Nanobody mutations against a Burkholderiales helix-turn-helix protein

The target is a helix-turn-helix protein from Burkholderiales, possibly a single domain of it: MATTPEVLVLPDGRMDRKNASKYLGNAPKTLAQWAVKGVGPRFIKRGRVWYFKEDLDHWLKAGAATSTAAARAMEAVQ

The starting nanobody, numbered sequentially along its chain: QVQLQESGGGLVQAGGSLRLSCAASGSTSSIYSMGWYRQAPGKEREFVAGINRIGNTDYADSVKGRFTISRDNAKNTVYLQMNSLKPEDTAVYYCAVDEREGGVLPPPGLLRGLYWGQGTQVTVSS

Predicted structure:
Amino acid sequence: MATTPEVLVLPDGRMDRKNASKYLGNAPKTLAQWAVKGVGPRFIKRGRVWYFKEDLDHWLKAGAATSTAAARAMEAVQ
Amino acid sequence: QVQLQESGGGLVQAGGSLRLSCAASGSTSSIYSMGWYRQAPGKEREFVAGINRIGNTDYADSVKGRFTISRDNAKNTVYLQMNSLKPEDTAVYYCAVDEREGGVLPPPGLLRGLYWGQGTQVTVSS
């Protein structure tokens, strides 16, 4: 199995955008672009942008059977 | 704190129409997504339709083409126009709002952090 980058997850499941992008395996810019378009995993703004592991896990599960297709579909939203 | 007031439910014959409304009050500036879930007797609550602040919408496959969601940001109100109603649409319809951004309302398994209305009954007779 390929090594997984270390991802900092706070005790309540929060990740900043940098760690959320590592968790998902995409660039931080992709998360920012999705946020502007009103798509992608849910997040909250509290001084900073925070993603919760449960939201990221669900977003991944929703796309897991079609992960390549989901990525292409999200890029097509642009 | 966000409080939600639903209206517009009732009894209607199959093929008929209803329009649900849900007005939000309180800390409404934090609201990003608004929409509707429903729960029929003996079934799990399911997503129906949602709309976010950007204007993106999402619909359950079972209602696409028949239901239309819209929102009035000035009134902090979401509407669900339900046309071509079927007996299978019979359920309690719950308004929900979400402060989390990025997408539209979550699936039922991720309902933590949502604010909920008390529900309005929609009954479609054959």

All structures and binding effects here are computed, not measured, and may be mistaken.

1. Problem: Binder Arg112, in CDR3, only grazes target Arg42 and Glu54. What does p.Arg112Lys do? Solution: It is predicted to be tolerated, and the starting design remains the current lead. Lysine packs against target Glu54 and forms a salt bridge with it, while binder Arg100 loses its own bridge to that residue. One ion pair may simply replace another.

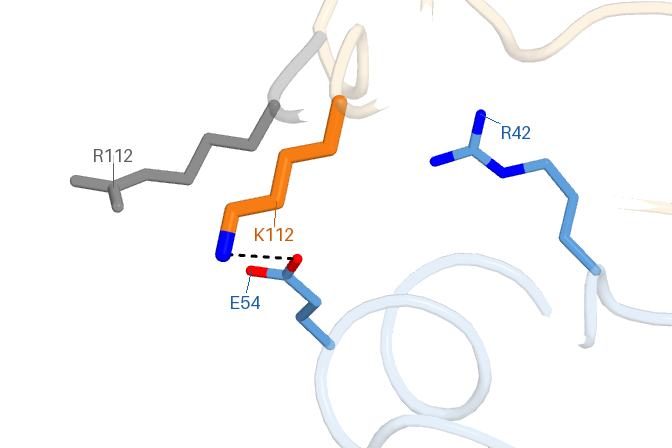
p.Arg112Lys near target Arg42 and Glu54, with the old side chain gray, the new one orange and target residues blue. Here and below, any dashes link polar atoms that lie close in one sampled model; the text counts only contacts that most of the models share.

2. Problem: Binder Ile54, in CDR2, lies lightly against target Val36, Lys37 and Gly38. How does p.Ile54Tyr fare? Solution: It is predicted to diminish binding and is dropped. The mutant has no reliable modelled placement, so contacts cannot explain the loss, though the ring may be too bulky here.

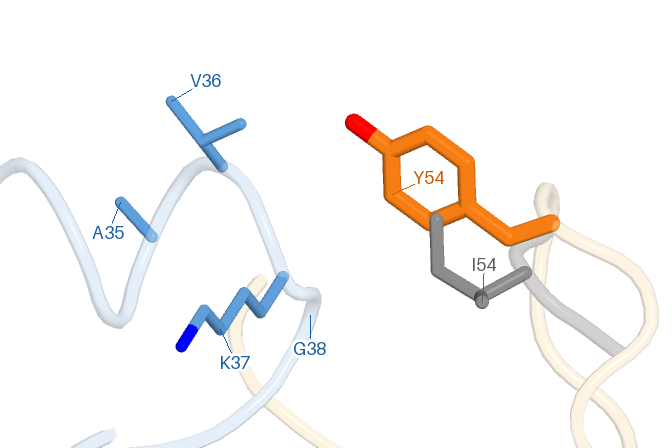
p.Ile54Tyr beside target Ala35, Val36, Lys37 and Gly38.

3. Problem: Besides Ile54's light contacts, binder Arg100 packs against target Arg42, Phe43 and Phe52 and pairs with Glu54 and Asp55, while binder Leu110 rests on target Glu54 and His58. What follows from combining p.Ile54Arg, p.Arg100Met and p.Leu110Trp? Solution: Predicted affinity rises, and this mutant becomes the current lead. Arg54 hydrogen-bonds to the target's Val36 backbone and packs against Lys37 and Gly38. Met100 gives up the salt bridges but keeps the packing, adds target Ile44 and removes a positive charge beside Arg42. Trp110 extends to target Asp55, and binder Arg112 gains a backbone hydrogen bond with Arg42. Each could help, but their shares cannot be separated.

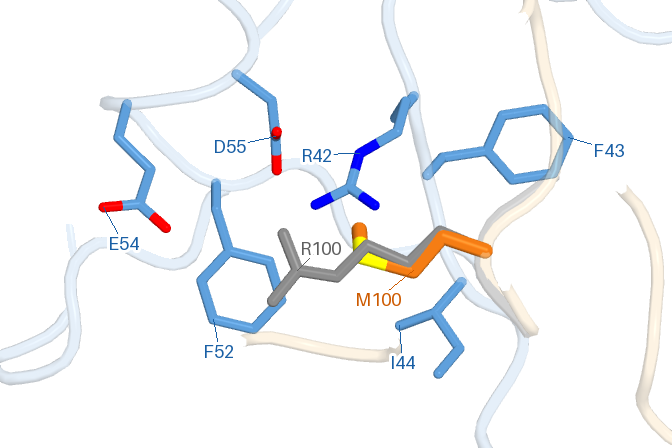
p.Arg100Met among target Arg42, Phe43, Ile44, Phe52, Glu54 and Asp55.

4. Problem: Binder Leu111, in CDR3, makes no consistent contact with the target. Does p.Leu111Gln matter? Solution: It is predicted to be advantageous and joins the current lead. Glutamine makes no consistent contact either, leaving the gain unexplained. A polar side chain might better suit the loop's shape or exposure to water.

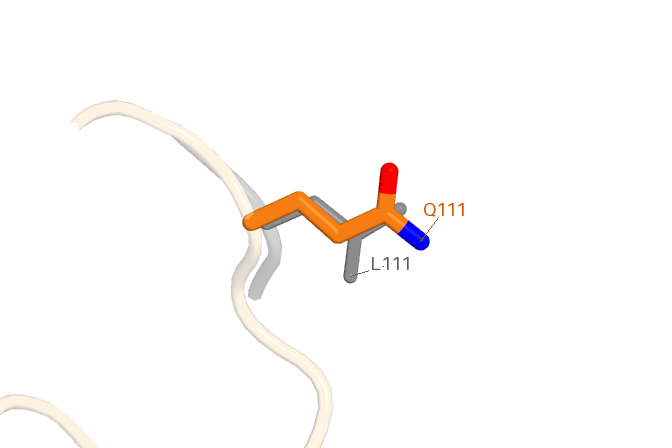
p.Leu111Gln, with no target residue near enough to draw.

5. Problem: In the current lead, binder Trp110 lies against target Glu54 and His58. What is the effect of p.Trp110Glu? Solution: The mutation is predicted to be harmful and is not kept. Glutamate scarcely reaches target Glu54, and binder Arg54 loses its packing against Lys37, although binder Gly103 gains a backbone bond to Gly40. Losing a broad ring and bringing negative charge to an acidic helix probably both cost something.

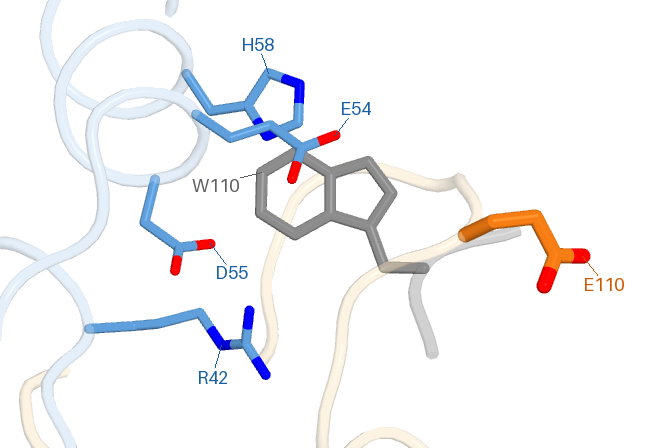
p.Trp110Glu near target Arg42, Glu54, Asp55 and His58.

6. Problem: Binder Gly102, in CDR3, forms backbone-to-backbone hydrogen bonds with target Val39 and Gly40. What happens with p.Gly102Thr? Solution: Predicted affinity falls sharply, so glycine stays. No dependable pose emerges. Such a close backbone approach may leave no room for a branched side chain, or may require angles that glycine adopts most easily.

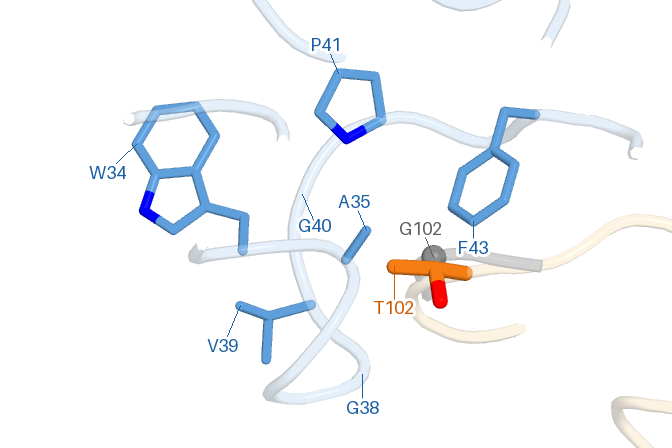
p.Gly102Thr near target Trp34, Ala35, Gly38, Val39, Gly40, Pro41 and Phe43.

7. Problem: Binder Arg54 hydrogen-bonds to the target backbone at Val36, and binder Asn56 does so at Lys37 and Gly38, while Trp110 covers target Glu54 and His58. How do p.Arg54Asp, p.Asn56Gly and p.Trp110Glu fare together? Solution: They are predicted to be severely damaging and are discarded. None of the new residues holds a lasting contact, and the binder shifts position. Glu110 was already unfavorable alone, and losing the CDR2 hydrogen bonds plausibly adds to the cost.

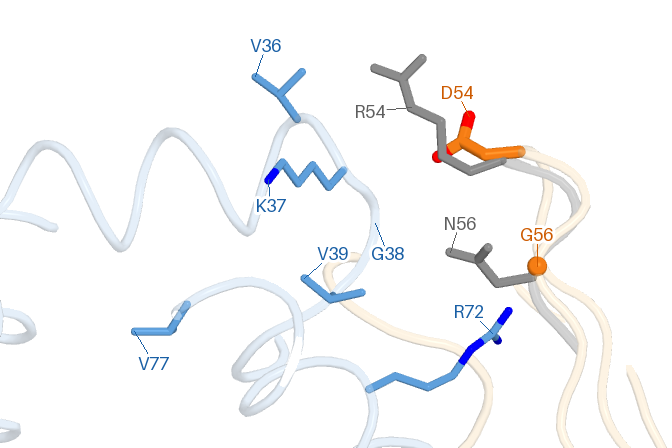
p.Arg54Asp and p.Asn56Gly with target Val36, Lys37, Gly38, Val39, Arg72 and Val77.

8. Problem: Binder Leu105, in CDR3, has no regular partner on the target. What does p.Leu105Phe do? Solution: It is predicted to boost binding and enters the current lead. Phenylalanine has no regular partner either, but its neighbors change: binder Gly103 gains a backbone bond to target Gly40 and Val104 packs against Arg42, while Gly102 loses its bond to Val39. The benefit seems indirect, perhaps through reseating the loop.

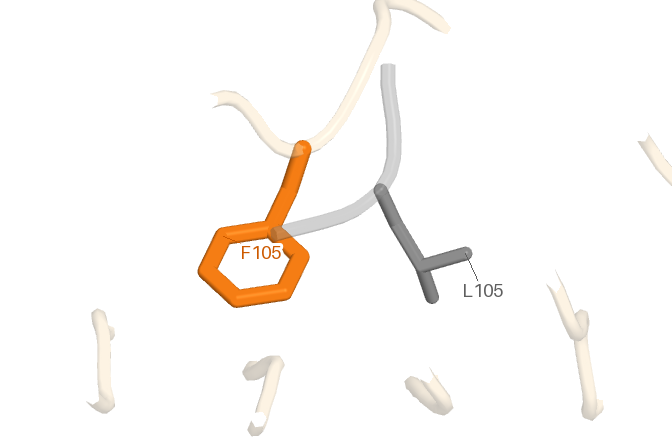
p.Leu105Phe, with no target residue within drawing range.

9. Problem: Binder Asn52, in CDR2, hydrogen-bonds to the backbone of target Gly38. What comes of p.Asn52Tyr? Solution: Predicted affinity falls, and asparagine is retained. Tyrosine finds no stable contact, binder Arg54 and Asn56 both let go of target Gly38, and Val104 leaves Arg42. New links from binder Asp58 to target Arg72 and binder Phe105 to target His58 apparently do not compensate. A small amide seems to fit this backbone better than a ring.

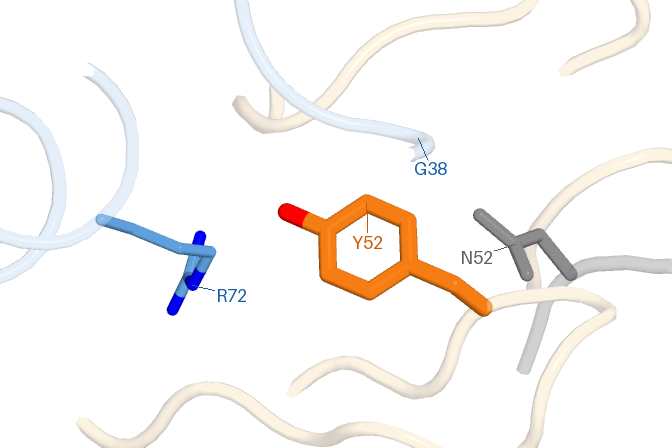
p.Asn52Tyr with target Gly38 and Arg72.

10. Problem: Binder Tyr32, in CDR1, brushes target Ala35 and Gly38, and Gly102 now skims the stretch from Gly38 to Pro41, plus Phe43. Binder Arg112 has a backbone bond with target Arg42, packs against Phe52 and pairs with Glu54. What of p.Tyr32Phe, p.Gly102Asp and p.Arg112Phe together? Solution: The set is predicted to diminish binding greatly and is rejected. The model cannot place this mutant with confidence. Replacing Gly102 is a suspect, given the threonine result, but so is removing Arg112's charge.

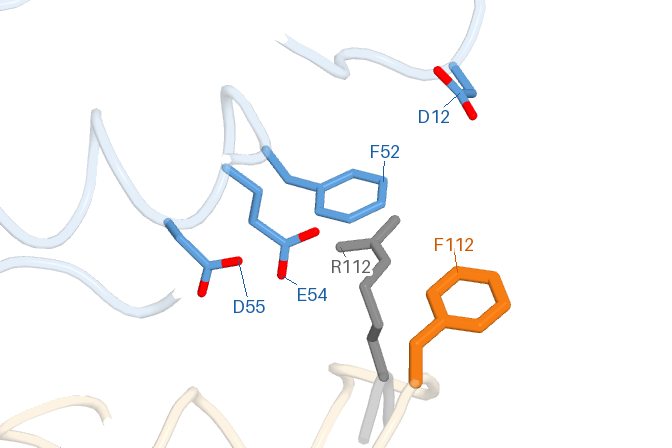
p.Arg112Phe, overlaid on the current lead's pose, with target Asp12, Phe52, Glu54 and Asp55.

11. Problem: Binder Arg54 engages target Val36, Lys37 and Gly38, Phe105 has no consistent contact, and Pro106 packs against target Arg42. How do p.Arg54Tyr, p.Phe105Glu and p.Pro106Ser perform? Solution: Predicted affinity drops steeply, and the current lead stands. Glu105 forms a salt bridge with target Arg72, but Tyr54 holds no contact and Ser106 hardly reaches Arg42. Binder Val104 also leaves Arg42, and Glu99 loses its bridge to target Arg46. The scattered losses probably outweigh one new ion pair, with no single mutation clearly responsible.

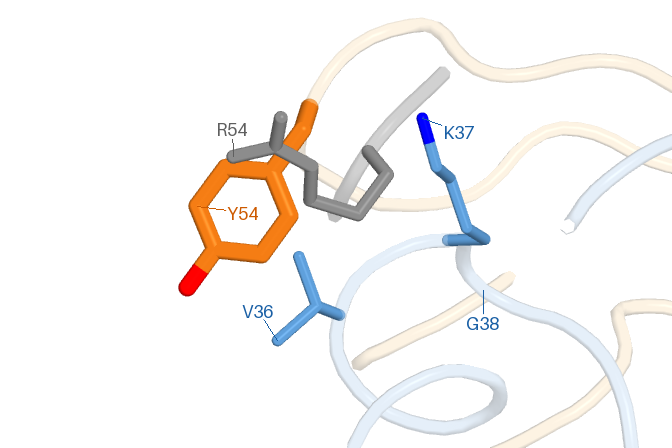
p.Arg54Tyr beside target Val36, Lys37 and Gly38.

12. Problem: Binder Glu99, in CDR3, forms a salt bridge with target Arg46. What does p.Glu99Gln change? Solution: It is predicted to be harmless but brings no gain, so it is not adopted. Glutamine keeps no steady contact, which suggests that the bridge contributes little, perhaps because water competes for both charges.

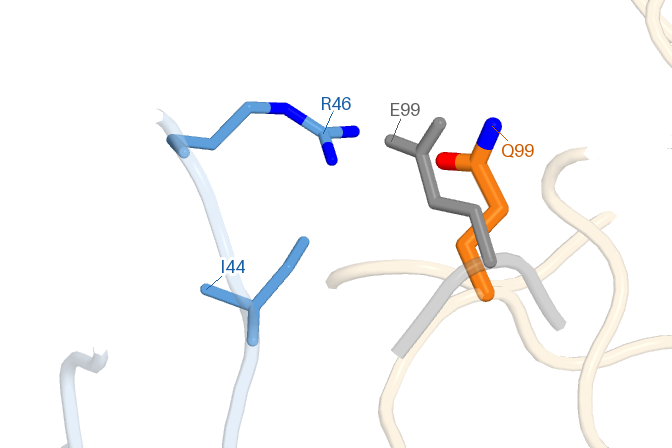
p.Glu99Gln near target Ile44 and Arg46.

13. Problem: Binder Arg54 bonds to target Val36 and packs against Lys37 and Gly38. In CDR3, Val104 rests on target Arg42 and Trp59, and Leu114 grazes Arg42. What results from p.Arg54Leu, p.Val104Phe and p.Leu114Arg? Solution: The combination is predicted to be very harmful and is set aside. Leu54 retains only target Lys37, Phe104 lies against His58 instead, Arg114 has no lasting contact, and binder Met100 loses target Phe52. A missing hydrogen bond, an oversized ring and positive charge near Arg42 could each contribute.

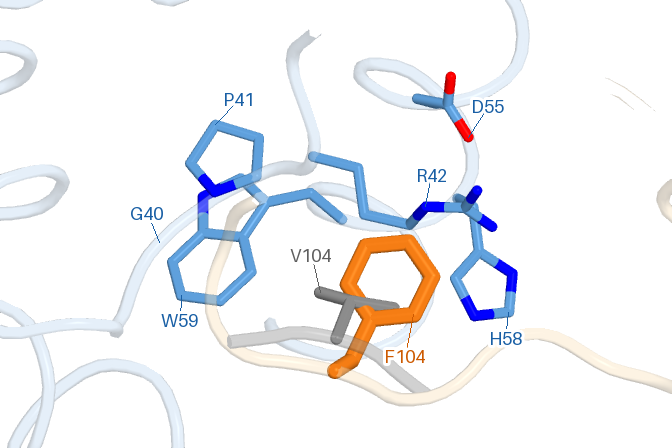
p.Val104Phe among target Gly40, Pro41, Arg42, Asp55, His58 and Trp59.

14. Problem: Binder Glu99 still pairs with target Arg46. How does p.Glu99Trp fare? Solution: It is predicted to be damaging, and glutamate stays. Tryptophan packs against target Ile44, but binder Val104 loses contact with Arg42. Since glutamine gave up the salt bridge at no evident cost, the likelier cause is bulk that disturbs the loop.

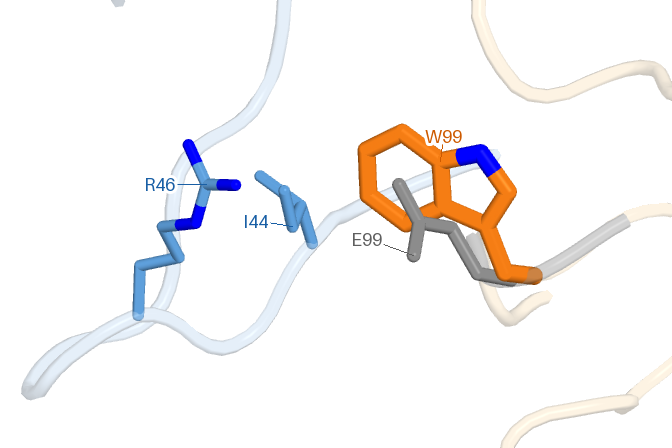
p.Glu99Trp near target Ile44 and Arg46.

15. Problem: Binder Arg54 hydrogen-bonds to the target's Val36 backbone and lies against Lys37 and Gly38. What is the effect of p.Arg54Asn? Solution: Predicted affinity holds about level, and the current lead is unchanged. Asparagine reproduces all these contacts. The position therefore seems to need a well-placed hydrogen-bond donor more than a positive charge, consistent with the missing bond in the aspartate, tyrosine and leucine combinations.

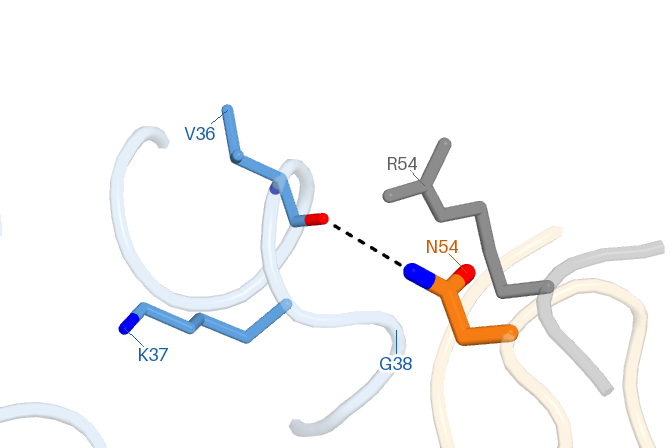
p.Arg54Asn beside target Val36, Lys37 and Gly38.

16. Problem: Binder Gly103 makes a backbone bond with target Gly40, while binder Gly113 and Leu114 lightly touch Arg42. What do p.Gly103Phe, p.Gly113Ala and p.Leu114Tyr do together? Solution: They are predicted to diminish binding markedly and are not carried forward. Phe103 keeps the backbone bond and packs against target Val39, Ala69 and Arg72. Ala113 and Tyr114 merely brush target Ile44 and Arg42, respectively. Binder Trp110 gains a hydrogen bond to Asp55, and Val104 moves from Arg42 to His58. The added contacts do not explain the loss; replacing two glycines may strain the loop.

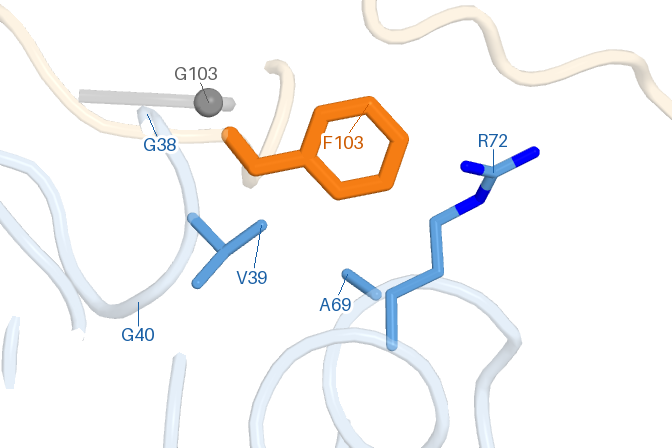
p.Gly103Phe with target Gly38, Val39, Gly40, Ala69 and Arg72.

17. Problem: Binder Pro107, in CDR3, packs against target His58. What happens with p.Pro107Thr? Solution: Predicted affinity falls, so proline remains. Threonine makes only glancing contact with His58. The proline ring probably supplies both a packing surface and stiffness for the loop.

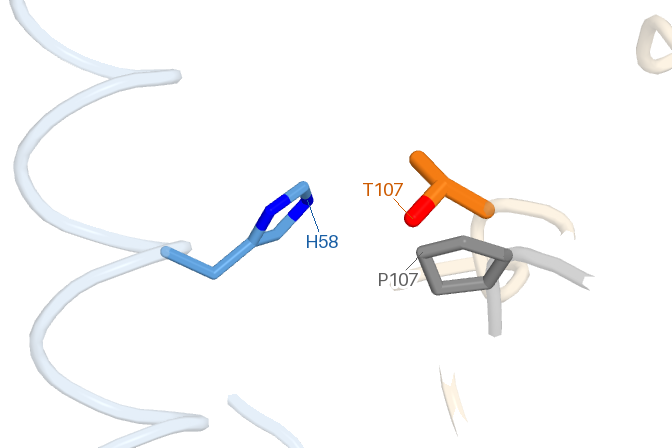
p.Pro107Thr beside target His58.

18. Problem: Binder Arg112 has a backbone bond with target Arg42, lies against Phe52 and forms a salt bridge with Glu54. What does p.Arg112Gly do? Solution: It is predicted to be harmful and is left out. Glycine only skims target Arg42, and binder Val104 loses that residue, although Gln111 gains a backbone bond with it. As lysine was tolerated in the starting design, a long, positive side chain reaching target Glu54 appears to be what counts.

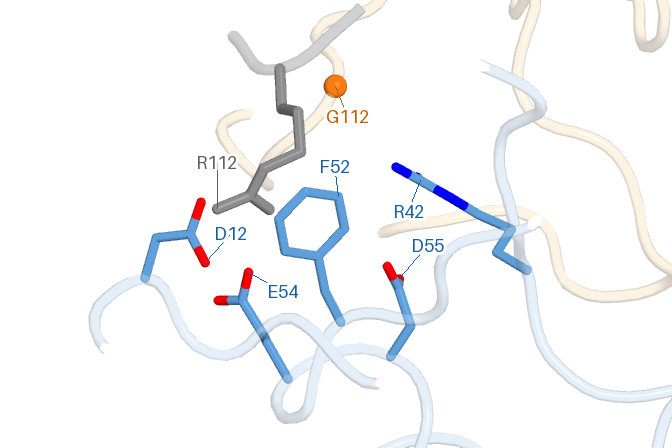
p.Arg112Gly near target Asp12, Arg42, Phe52, Glu54 and Asp55.

The best design overall is mutant 8, carrying p.Ile54Arg, p.Arg100Met, p.Leu105Phe, p.Leu110Trp and p.Leu111Gln. It is predicted to bind far better than the starting design, through a confidently modelled interface.

Its sequence is: QVQLQESGGGLVQAGGSLRLSCAASGSTSSIYSMGWYRQAPGKEREFVAGINRRGNTDYADSVKGRFTISRDNAKNTVYLQMNSLKPEDTAVYYCAVDEMEGGVFPPPGWQRGLYWGQGTQVTVSS

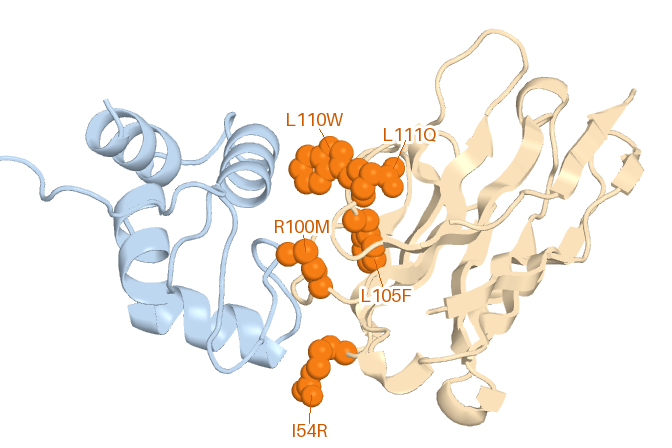
The whole final complex, with the target pale blue, the binder pale orange and side chains that differ from the start as orange spheres.

For this target, the predictions favor hydrogen-bond donors in CDR2 facing the backbone from Val36 to Gly38: asparagine at binder positions 52 and 56, and arginine or asparagine at 54. CDR3 carries the rest. Binder Glu101 and Gly103 pair with the target backbone at Phe43 and Gly40, and Asp98, Val104 and Pro106 gather around target Arg42. Methionine at binder position 100, introduced only in combination, packs against target Arg42, Phe43, Ile44 and Phe52. The target helix bearing Glu54, Asp55 and His58 suits proline at binder position 107, a large hydrophobic residue at 110 and a long, positive one at 112. Phe105 and Gln111 are predicted to help without steady contacts of their own, while the charge at 99 looks dispensable.

The predictions argue against tyrosine at binder positions 52 and 54, tryptophan at 99, glutamate at 110, threonine at 107 and glycine at 112. They also favor leaving Gly102 alone and keeping binder Val104 against target Arg42, a contact whose loss repeatedly accompanies weaker predicted binding.